Scientist: A tyrosine on one of the target's helices sits amid this site, touched by both helices of the starting minibinder. The target is a DUF4219 domain-containing protein from Pentapetalae.

Its sequence is: MSSLAKQISVPIFSGQNYDYWAIKMKIYFQSQKLWDIVEEGVTLPEDSSTSSSAEKGKLENKKAKDSEALYYIQTAVADHIFPRISVATSAKEAWSILQKEYQGSAKVRIIKLQTLRRDFENMKMKDSETIDECYTKVRELVNQLKAYEEDILEKRVVEKLLISVTEKYDPIVTTIEETKDITTLTVTELVGSLEAYEKRRSRREENSLENAFQSKLNMRSQNSNRKEEKF

The starting binder is: MASEEKLKKFFKKFFKDLFQFLKNQFNYARNQIRYIRRNGGDDGGDDAAKQFLKQFRKAFKRMLRLFLRYYQEQLEELLQ

Predicted complex (target, then binder):
């Protein structure tokens, strides 16, 4: 299998899923008998003047294998990763750079992803929040999940919003669920409907408070007029 | 004054890294050509060597472009 003409069956490492990529890459190196060079590196003798011709030949073959392994690592990474390893002098060095930078982050990444999933499922609108504030929270969670390569379908976001709004939105939620095709409803349409209902409800509440305040003012004015009339 | 020292350090690092990158690429290409010719049979590996160099040139151009783009971005940040 020519290394030039054959595609490696290893995905390109883009900064995500390091453990998966590293396993695939290790398997490839093992199949090409290069893994020992990547793992252990090439040990140079302290004094080259004591090396035989056979020993010098073996060292040269190891250096060639190292150059080949280094080239494979450099071509198996995405463009934005490449500069980090562009100056590595050995396959071991390039491998160590990627491992140090990304292996620990894989564990943190898995934990963070699990936390984001839980936060999304548990998110509810607070009584003190507007629809805009609630939607902003949901959008932030969806964006964070997407940054960890988990895409949340728009249909799922619509469903999440419908169950997450507070009970004061039950009339509009029930109407939407009974009259709309949830499978084709967009987030934009849903948020727009919820905001329109919110604005209508807020105007009604504002008018009620104004009417109650005006009634209190009228009672105070009537009490003052009553006192003046006894004169 | 502080900008002059930073600029000098930047170009010192840039040229050091550029030479190392070029050395890595030269060593890989040379080693592959030597291997191809040692195992080349009747034609001495001429066709295989030509095919290798064609693919290597493409990969080298890509890697050099990415290397230079990275250091250009670092220089632009330094000059702001």
């Amino acid at each position: 299998m020519s290394s030039l003409a054959k595609q490696i069956s290893v995905p390109i490492f883009s900064g995500q899923n390091y453990d998966y990529w590293a396993i695939k890459m290790k398997i490839y190196f093992q199949s090409q008998k290069l893994w020992d060079i990547v793992e252990e590196g090439v040990t140079l003798p302290e004094d080259s003047s004591t090396s035989s011709s056979a020993e010098k030949g073996k060292l040269e073959n190891k250096k060639a294998k190292d150059s080949e392994a280094l080239y494979y690592i450099q071509t198996a990474v995405a463009d934005h990763i490449f500069p980090r390893i562009s100056v590595a002098t050995s396959a071991k060095e390039a491998w160590s750079i990627l491992q140090k930078e990304y292996q620990g982050s894989a564990k943190v990444r898995i934990i963070k992803l699990q936390t984001l999933r839980r936060d999304f499922e548990n998110m509810k609108m607070k009584d003190s929040e507007t629809i805009d504030e609630c939607y902003t929270k949901v959008r932030e969670l969806v964006n964070q999940l997407k940054a960890y390569e988990e895409d949340i379908l728009e249909k799922r976001v619509v469903e999440k919003l419908l169950i997450s709004v507070t009970e004061k939105y039950d009339p509009i939620v029930t109407t939407i669920e009974e009259t709309k095709d949830i499978t084709t409803l967009t987030v934009t349409e849903l948020v727009g409907s919820l905001e329109a209902y919110e604005k209508r409800r807020s105007r009604r509440e504002e008018n009620s408070l104004e009417n109650a305040f005006q009634s209190k003012l009228n009672m105070r004015s009537q009490n003052s007029n009553r006192k003046e009339e006894k004169f | 004054m502080a900008s002059e020292e930073k600029l000098k350090k930047f170009f010192k690092k840039f040229f050091k890294d550029l030479f190392q990158f070029l050395k890595n690429q030269f060593n890989y290409a040379r080693n592959q050509i030597r291997y191809i010719r040692r195992n080349g049979g009747d034609d001495g590996g001429d066709d295989a060597a030509k095919q290798f160099l064609k693919q290597f040139r493409k990969a080298f151009k890509r890697m050099l472009r990415l290397f230079l783009r990275y250091y250009q971005e670092q220089l632009e940040e330094l000059l702001q």

How do they meet?

Colleague: Every structure and outcome here is computed, and none is measured. That tyrosine, target Tyr71, lies against binder Tyr28, Phe56 and Met63. The binder's first helix reaches from target Glu60 to the loop around Val87, while its second covers target Asp79, Phe82 and Pro83. Each step modifies the template, meaning the best design so far.

Scientist: What does Q20L/L66F do?

Colleague: Computed binding goes down. In the template, binder Gln20 rests on target Thr89, and binder Leu66 on target Asp79 and Phe82. The variant has no reliable placement, so its contacts cannot show which replacement is responsible.

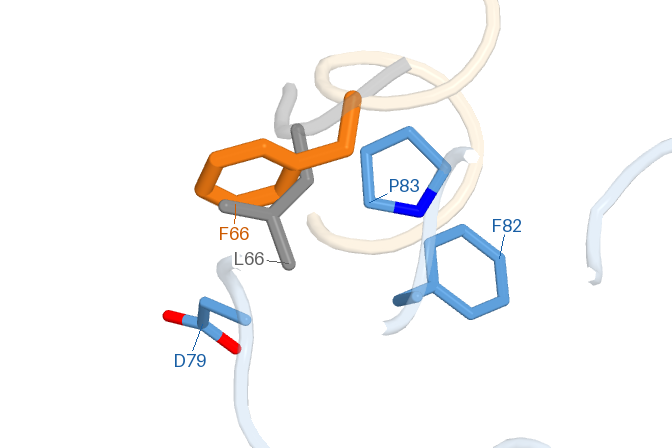
L66F is shown with the old side chain gray, the new one orange, and target Asp79, Phe82 and Pro83 blue. The close-ups each come from a single predicted structure, whose polar contacts are dashed; only those that persist from model to model count as bonds in the text.

Scientist: And L66I alone?

Colleague: It comes out ahead in the prediction and becomes the template. Isoleucine keeps leucine's contacts with target Asp79 and Phe82 and adds Pro83. Branching nearer the backbone probably fits the same nonpolar bulk more snugly against this patch.

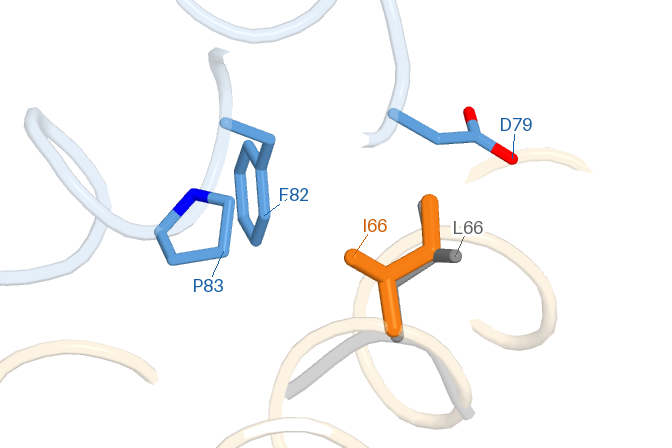
L66I appears beside target Asp79, Phe82 and Pro83, with the old binder laid onto the new pose.

Scientist: How does K6N/F67R fare?

Colleague: It is predicted to be severely damaging. Binder Lys6 has no lasting target contact, whereas Phe67, on the second helix, lies against target Ser86. Putting a charge in place of that ring may be costly, but the replacements come together and the resulting pose is uncertain.

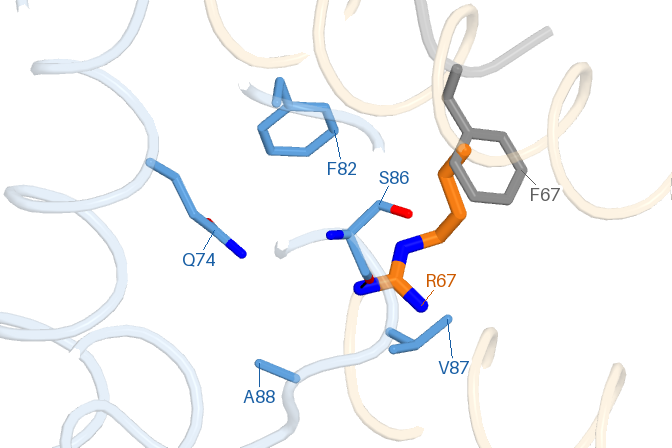
F67R is shown with target Gln74, Phe82, Ser86, Val87 and Ala88.

Scientist: What about N27S/R62D?

Colleague: That pair is expected to hurt. Binder Asn27 only grazes target Ser67, but binder Arg62 forms a salt bridge with target Asp79. Aspartate would set acid against acid, a plausible cause, though there is no dependable pose to confirm it.

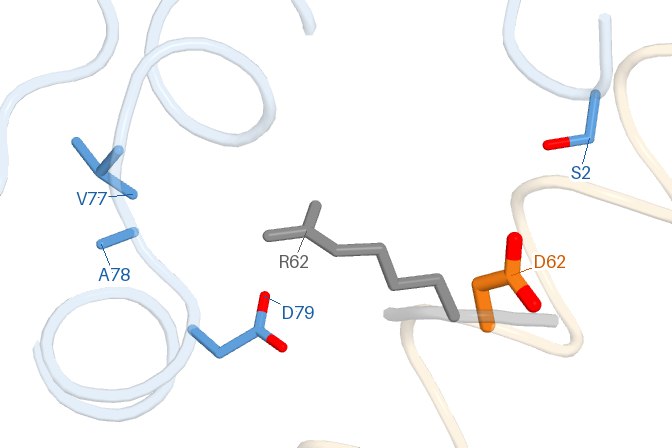
R62D is drawn with target Ser2, Val77, Ala78 and Asp79.

Scientist: What if the replacement is R62H?

Colleague: It is predicted to be tolerated, with about the same result, so the template keeps arginine. Histidine trades the salt bridge for a hydrogen bond to target Asp79 and also touches target Met1. Those contacts apparently compensate.

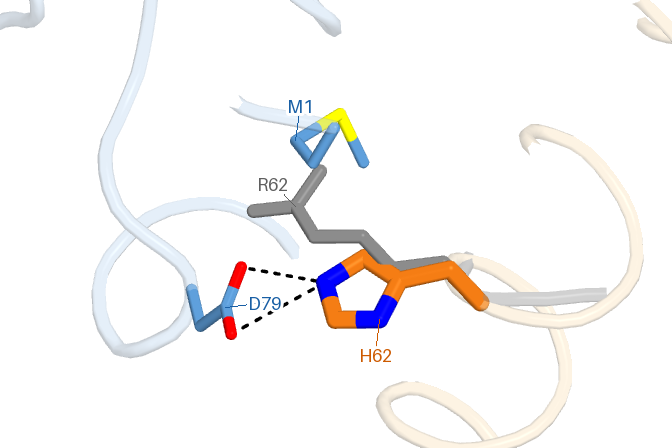
R62H appears with target Met1 and Asp79, the old binder overlaid on the new pose.

Scientist: Where does Y70A/E77D land?

Colleague: Behind the template in the prediction. Binder position 77 makes no steady contact with either acid. Position 70 still touches target Pro83 as alanine, but a methyl group offers proline less surface than an aromatic ring, which may explain the pair's loss.

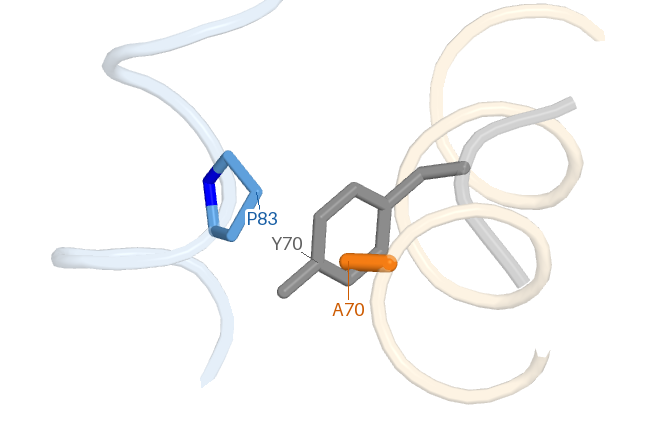
Y70A is shown beside target Pro83.

Scientist: And R62N/I66V?

Colleague: Computed binding falls, and the binder shifts on the target. Its Asn62 only brushes target Asp79, giving up the salt bridge. Its Val66 keeps isoleucine's partners with less bulk. Either replacement could contribute.

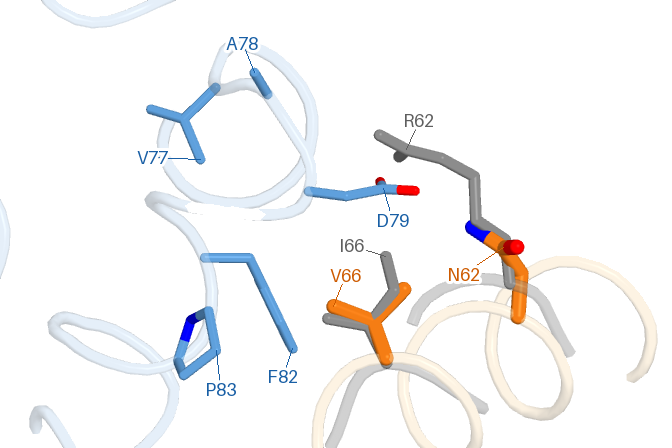
R62N/I66V is drawn with target Val77, Ala78, Asp79, Phe82 and Pro83.

Scientist: What happens with A49G/R62Q?

Colleague: This step is predicted to be damaging, and no trustworthy pose emerges. Glutamine lacks the charge that pairs with target Asp79. Binder Ala49 has no regular target partner, but glycine there could loosen the second helix, so the cause stays open.

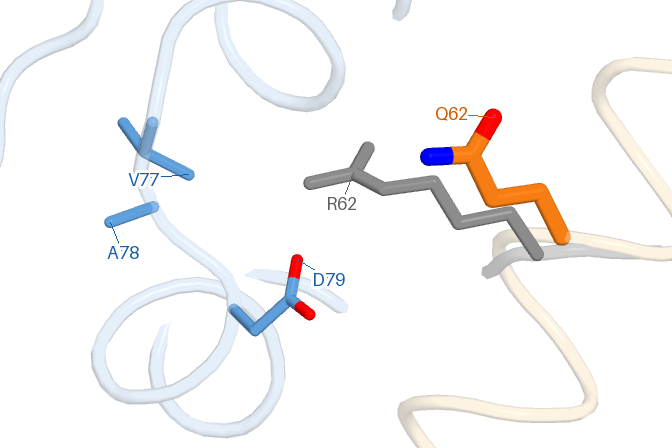
R62Q is shown with target Val77, Ala78 and Asp79.

Scientist: How about N27D/N31Y?

Colleague: Computed binding goes up sharply, and both replacements join Ile66 in the template. On the first helix, position 27 skims target Ser67 before and after. Binder Asn31 touches target Ala64, while Tyr31 lies against target Lys63 and Ala64 and hydrogen-bonds to Glu60. A broad ring tipped with a hydroxyl seems to suit that stretch, although this step does not isolate it.

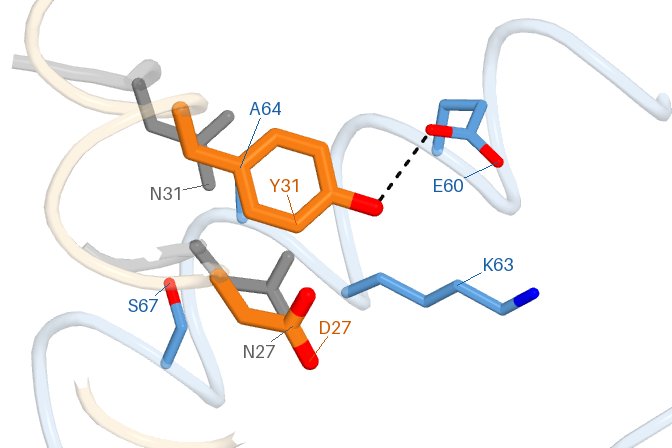
N27D/N31Y appears with target Glu60, Lys63, Ala64 and Ser67.

Scientist: What does D17S/F67Y give?

Colleague: It comes out behind in the prediction. Binder Asp17 rests on target Val87, while serine only grazes Ser86 and Val87. Binder Tyr67 settles on target Ser86, where phenylalanine lightly touches Phe82, Ser86 and Val87. Binder Asn24 also loses its hydrogen bond to the target's Ser86 backbone, suggesting a poorer fit along this loop.

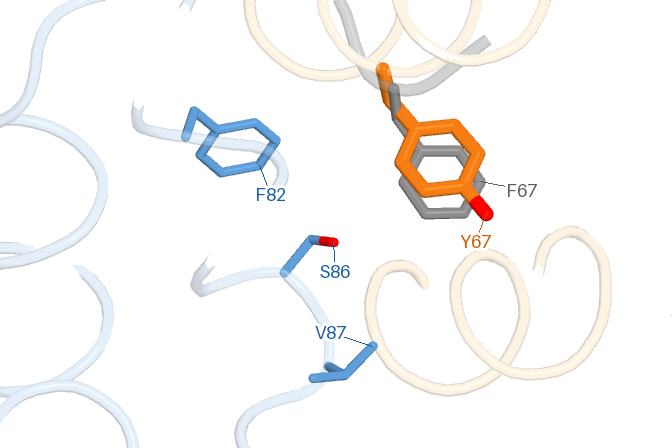
F67Y is drawn with target Phe82, Ser86 and Val87.

Scientist: And Y28G/R34K?

Colleague: It is expected to hurt. Binder Tyr28 spans target Ser67, Glu68 and Tyr71, while glycine offers just a backbone hydrogen bond to Ser67. Binder Lys34 forms a salt bridge with target Glu60, which arginine scarcely reaches here, but binder Tyr31 loses its bond to that acid. Binder Asn24 swaps target Leu70 and Ser86 for Val87 and Thr89. The missing ring probably outweighs the gains.

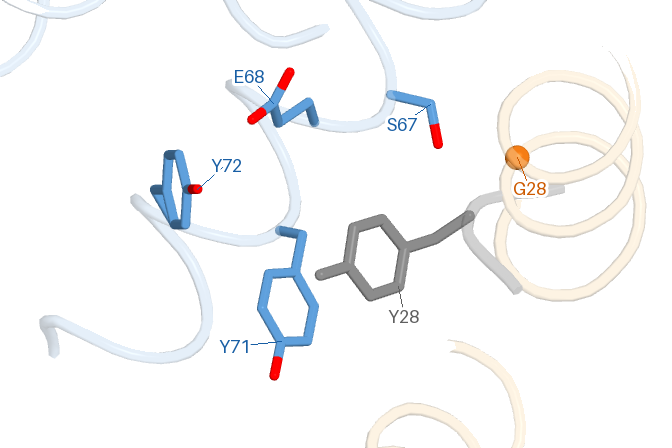
Y28G is shown with target Ser67, Glu68, Tyr71 and Tyr72.

Scientist: What comes of Y31N/K58R?

Colleague: Computed binding drops steeply. Binder Asn31 keeps target Ala64 and hydrogen-bonds to Ser67, but loses Glu60 and Lys63. Binder position 58 has no steady contact either way, which strengthens the inference that Tyr31 drives the earlier gain.

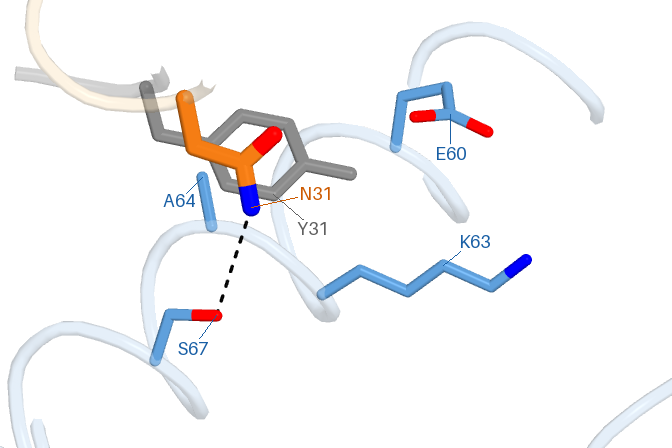
Y31N appears with target Glu60, Lys63, Ala64 and Ser67.

Scientist: How does K6E/A59P compare?

Colleague: It is predicted to be advantageous, and both replacements enter the template. Position 6, on the first helix, still has no lasting partner, and position 59, on the second, still only brushes target Tyr71. The contacts do not explain the gain, and proline usually disrupts helices, so this is no general recipe.

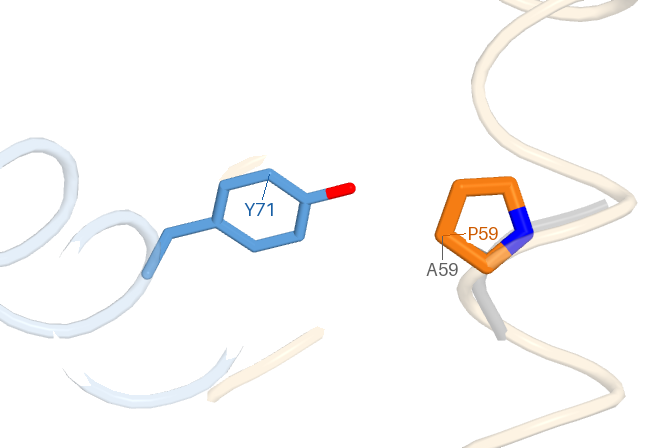
A59P is shown beside target Tyr71.

Scientist: What about I66D?

Colleague: It falls far behind in the prediction. Aspartate gives up isoleucine's contacts with target Phe82 and Pro83 and brings a negative charge close to Asp79. Repulsion and lost nonpolar packing likely overwhelm a new salt bridge from binder Arg65 to target Asp79.

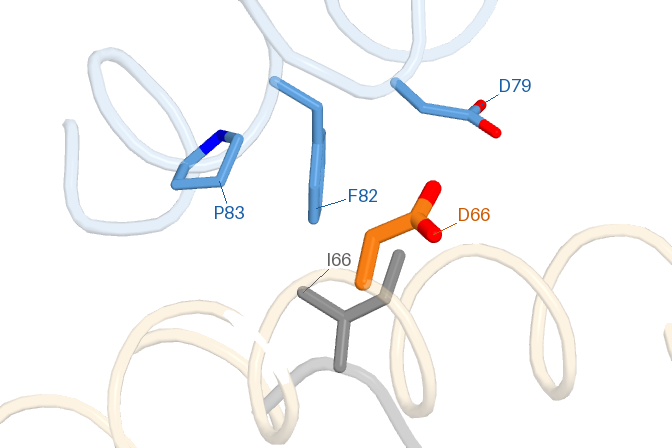
I66D is drawn with target Asp79, Phe82 and Pro83.

Scientist: And I66F?

Colleague: Computed binding goes down. Phenylalanine retains target Asp79 but loses Phe82 and Pro83. Being nonpolar is apparently not enough here, and the rigid ring may be the wrong shape.

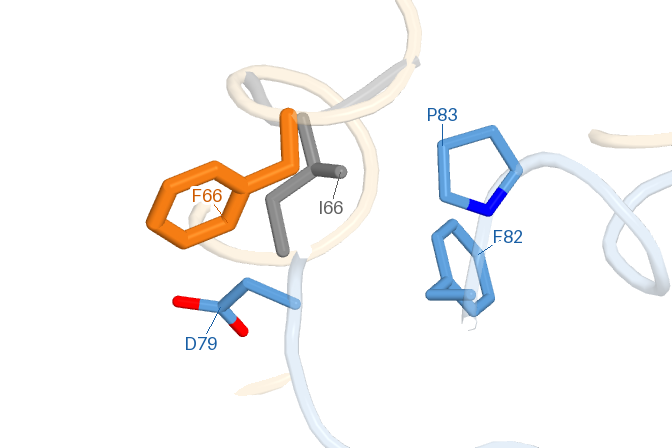
I66F appears with target Asp79, Phe82 and Pro83.

Scientist: What does R34S do?

Colleague: Predicted binding holds about level, and the template stays. In this template binder Arg34 forms a salt bridge with target Glu60, whereas serine has no steady partner. That bridge seems to add little.

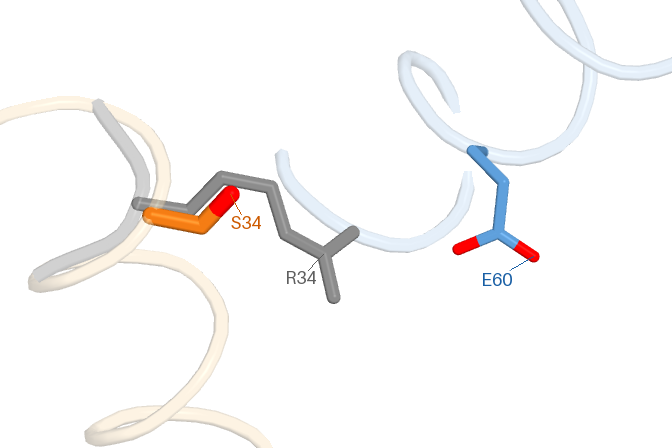
R34S is shown beside target Glu60.

Scientist: How does Q20M/Y28N turn out?

Colleague: It is expected to hurt badly. Binder Met20 keeps target Val87 but loses Thr89. Binder Asn28 touches and hydrogen-bonds to target Ser67, leaving Glu68 and Tyr71. As in the glycine variant, binder Asn24 changes partners and Tyr31 loses its bond to target Glu60. The Tyr28 ring may therefore position the first helix, though neither step replaces it alone.

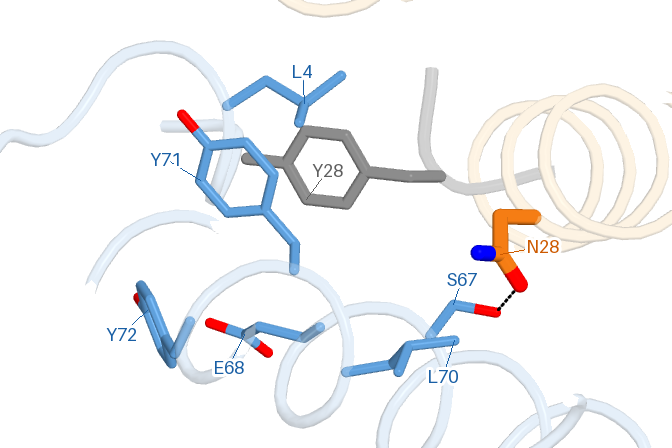
Y28N is drawn with target Leu4, Ser67, Glu68, Leu70, Tyr71 and Tyr72.

Scientist: And Q32V?

Colleague: It is predicted to be very damaging. Gln32, on the binder's first helix, lightly touches target Leu4 and Glu68. Valine sits against Leu4, and binder Tyr31 gains contact with target Ser67. These changes do not explain so large a loss, though valine's low helix preference might contribute.

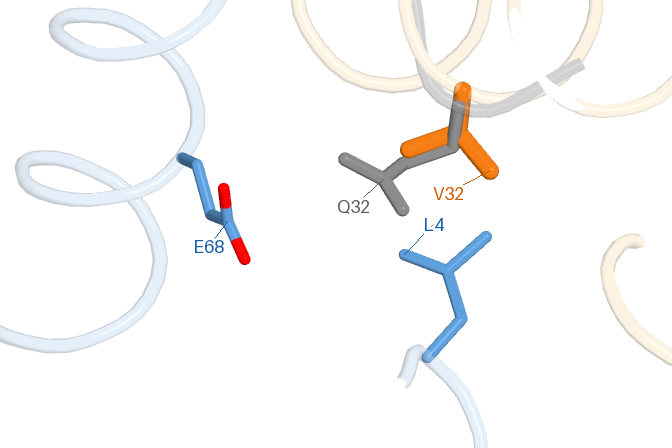
Q32V appears with target Leu4 and Glu68.

Scientist: Which design is best overall?

Colleague: The template carrying K6E/N27D/N31Y/A59P/L66I, which comes out far ahead of the start in the prediction and has a confidently modelled interface.

Its sequence is: MASEEELKKFFKKFFKDLFQFLKNQFDYARYQIRYIRRNGGDDGGDDAAKQFLKQFRKPFKRMLRIFLRYYQEQLEELLQ

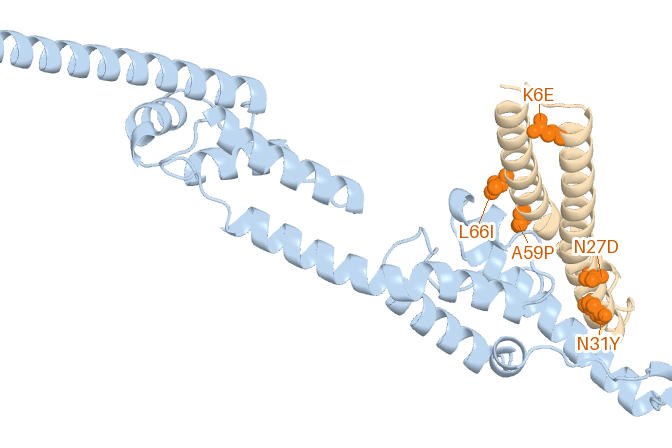
The whole final complex shows the target in pale blue and the binder in pale orange, with side chains that differ from the start as orange spheres.

Scientist: So what does this target want from a binder?

Colleague: On the binder's first helix, the predictions favor tyrosines at 28 and 31, covering the target helix from Glu60 to Tyr71. On the second, they favor isoleucine at 66 against target Phe82 and Pro83, and arginine or histidine at 62 for target Asp79. Paired replacements suggest, less firmly, keeping binder Asp17, Gln20, Phe67 and Tyr70. Binder Phe21, Phe52, Phe56 and Met63 supply nonpolar packing, and Asn24 and Gln25 supply hydrogen bonds, though no step tests them. Position 34 can do without its charge.

The predictions disfavor aspartate or phenylalanine at 66 and valine at 32. They also argue against an acid at 62 and against trading either first-helix tyrosine, 28 or 31, for a small residue, even one that makes a new hydrogen bond.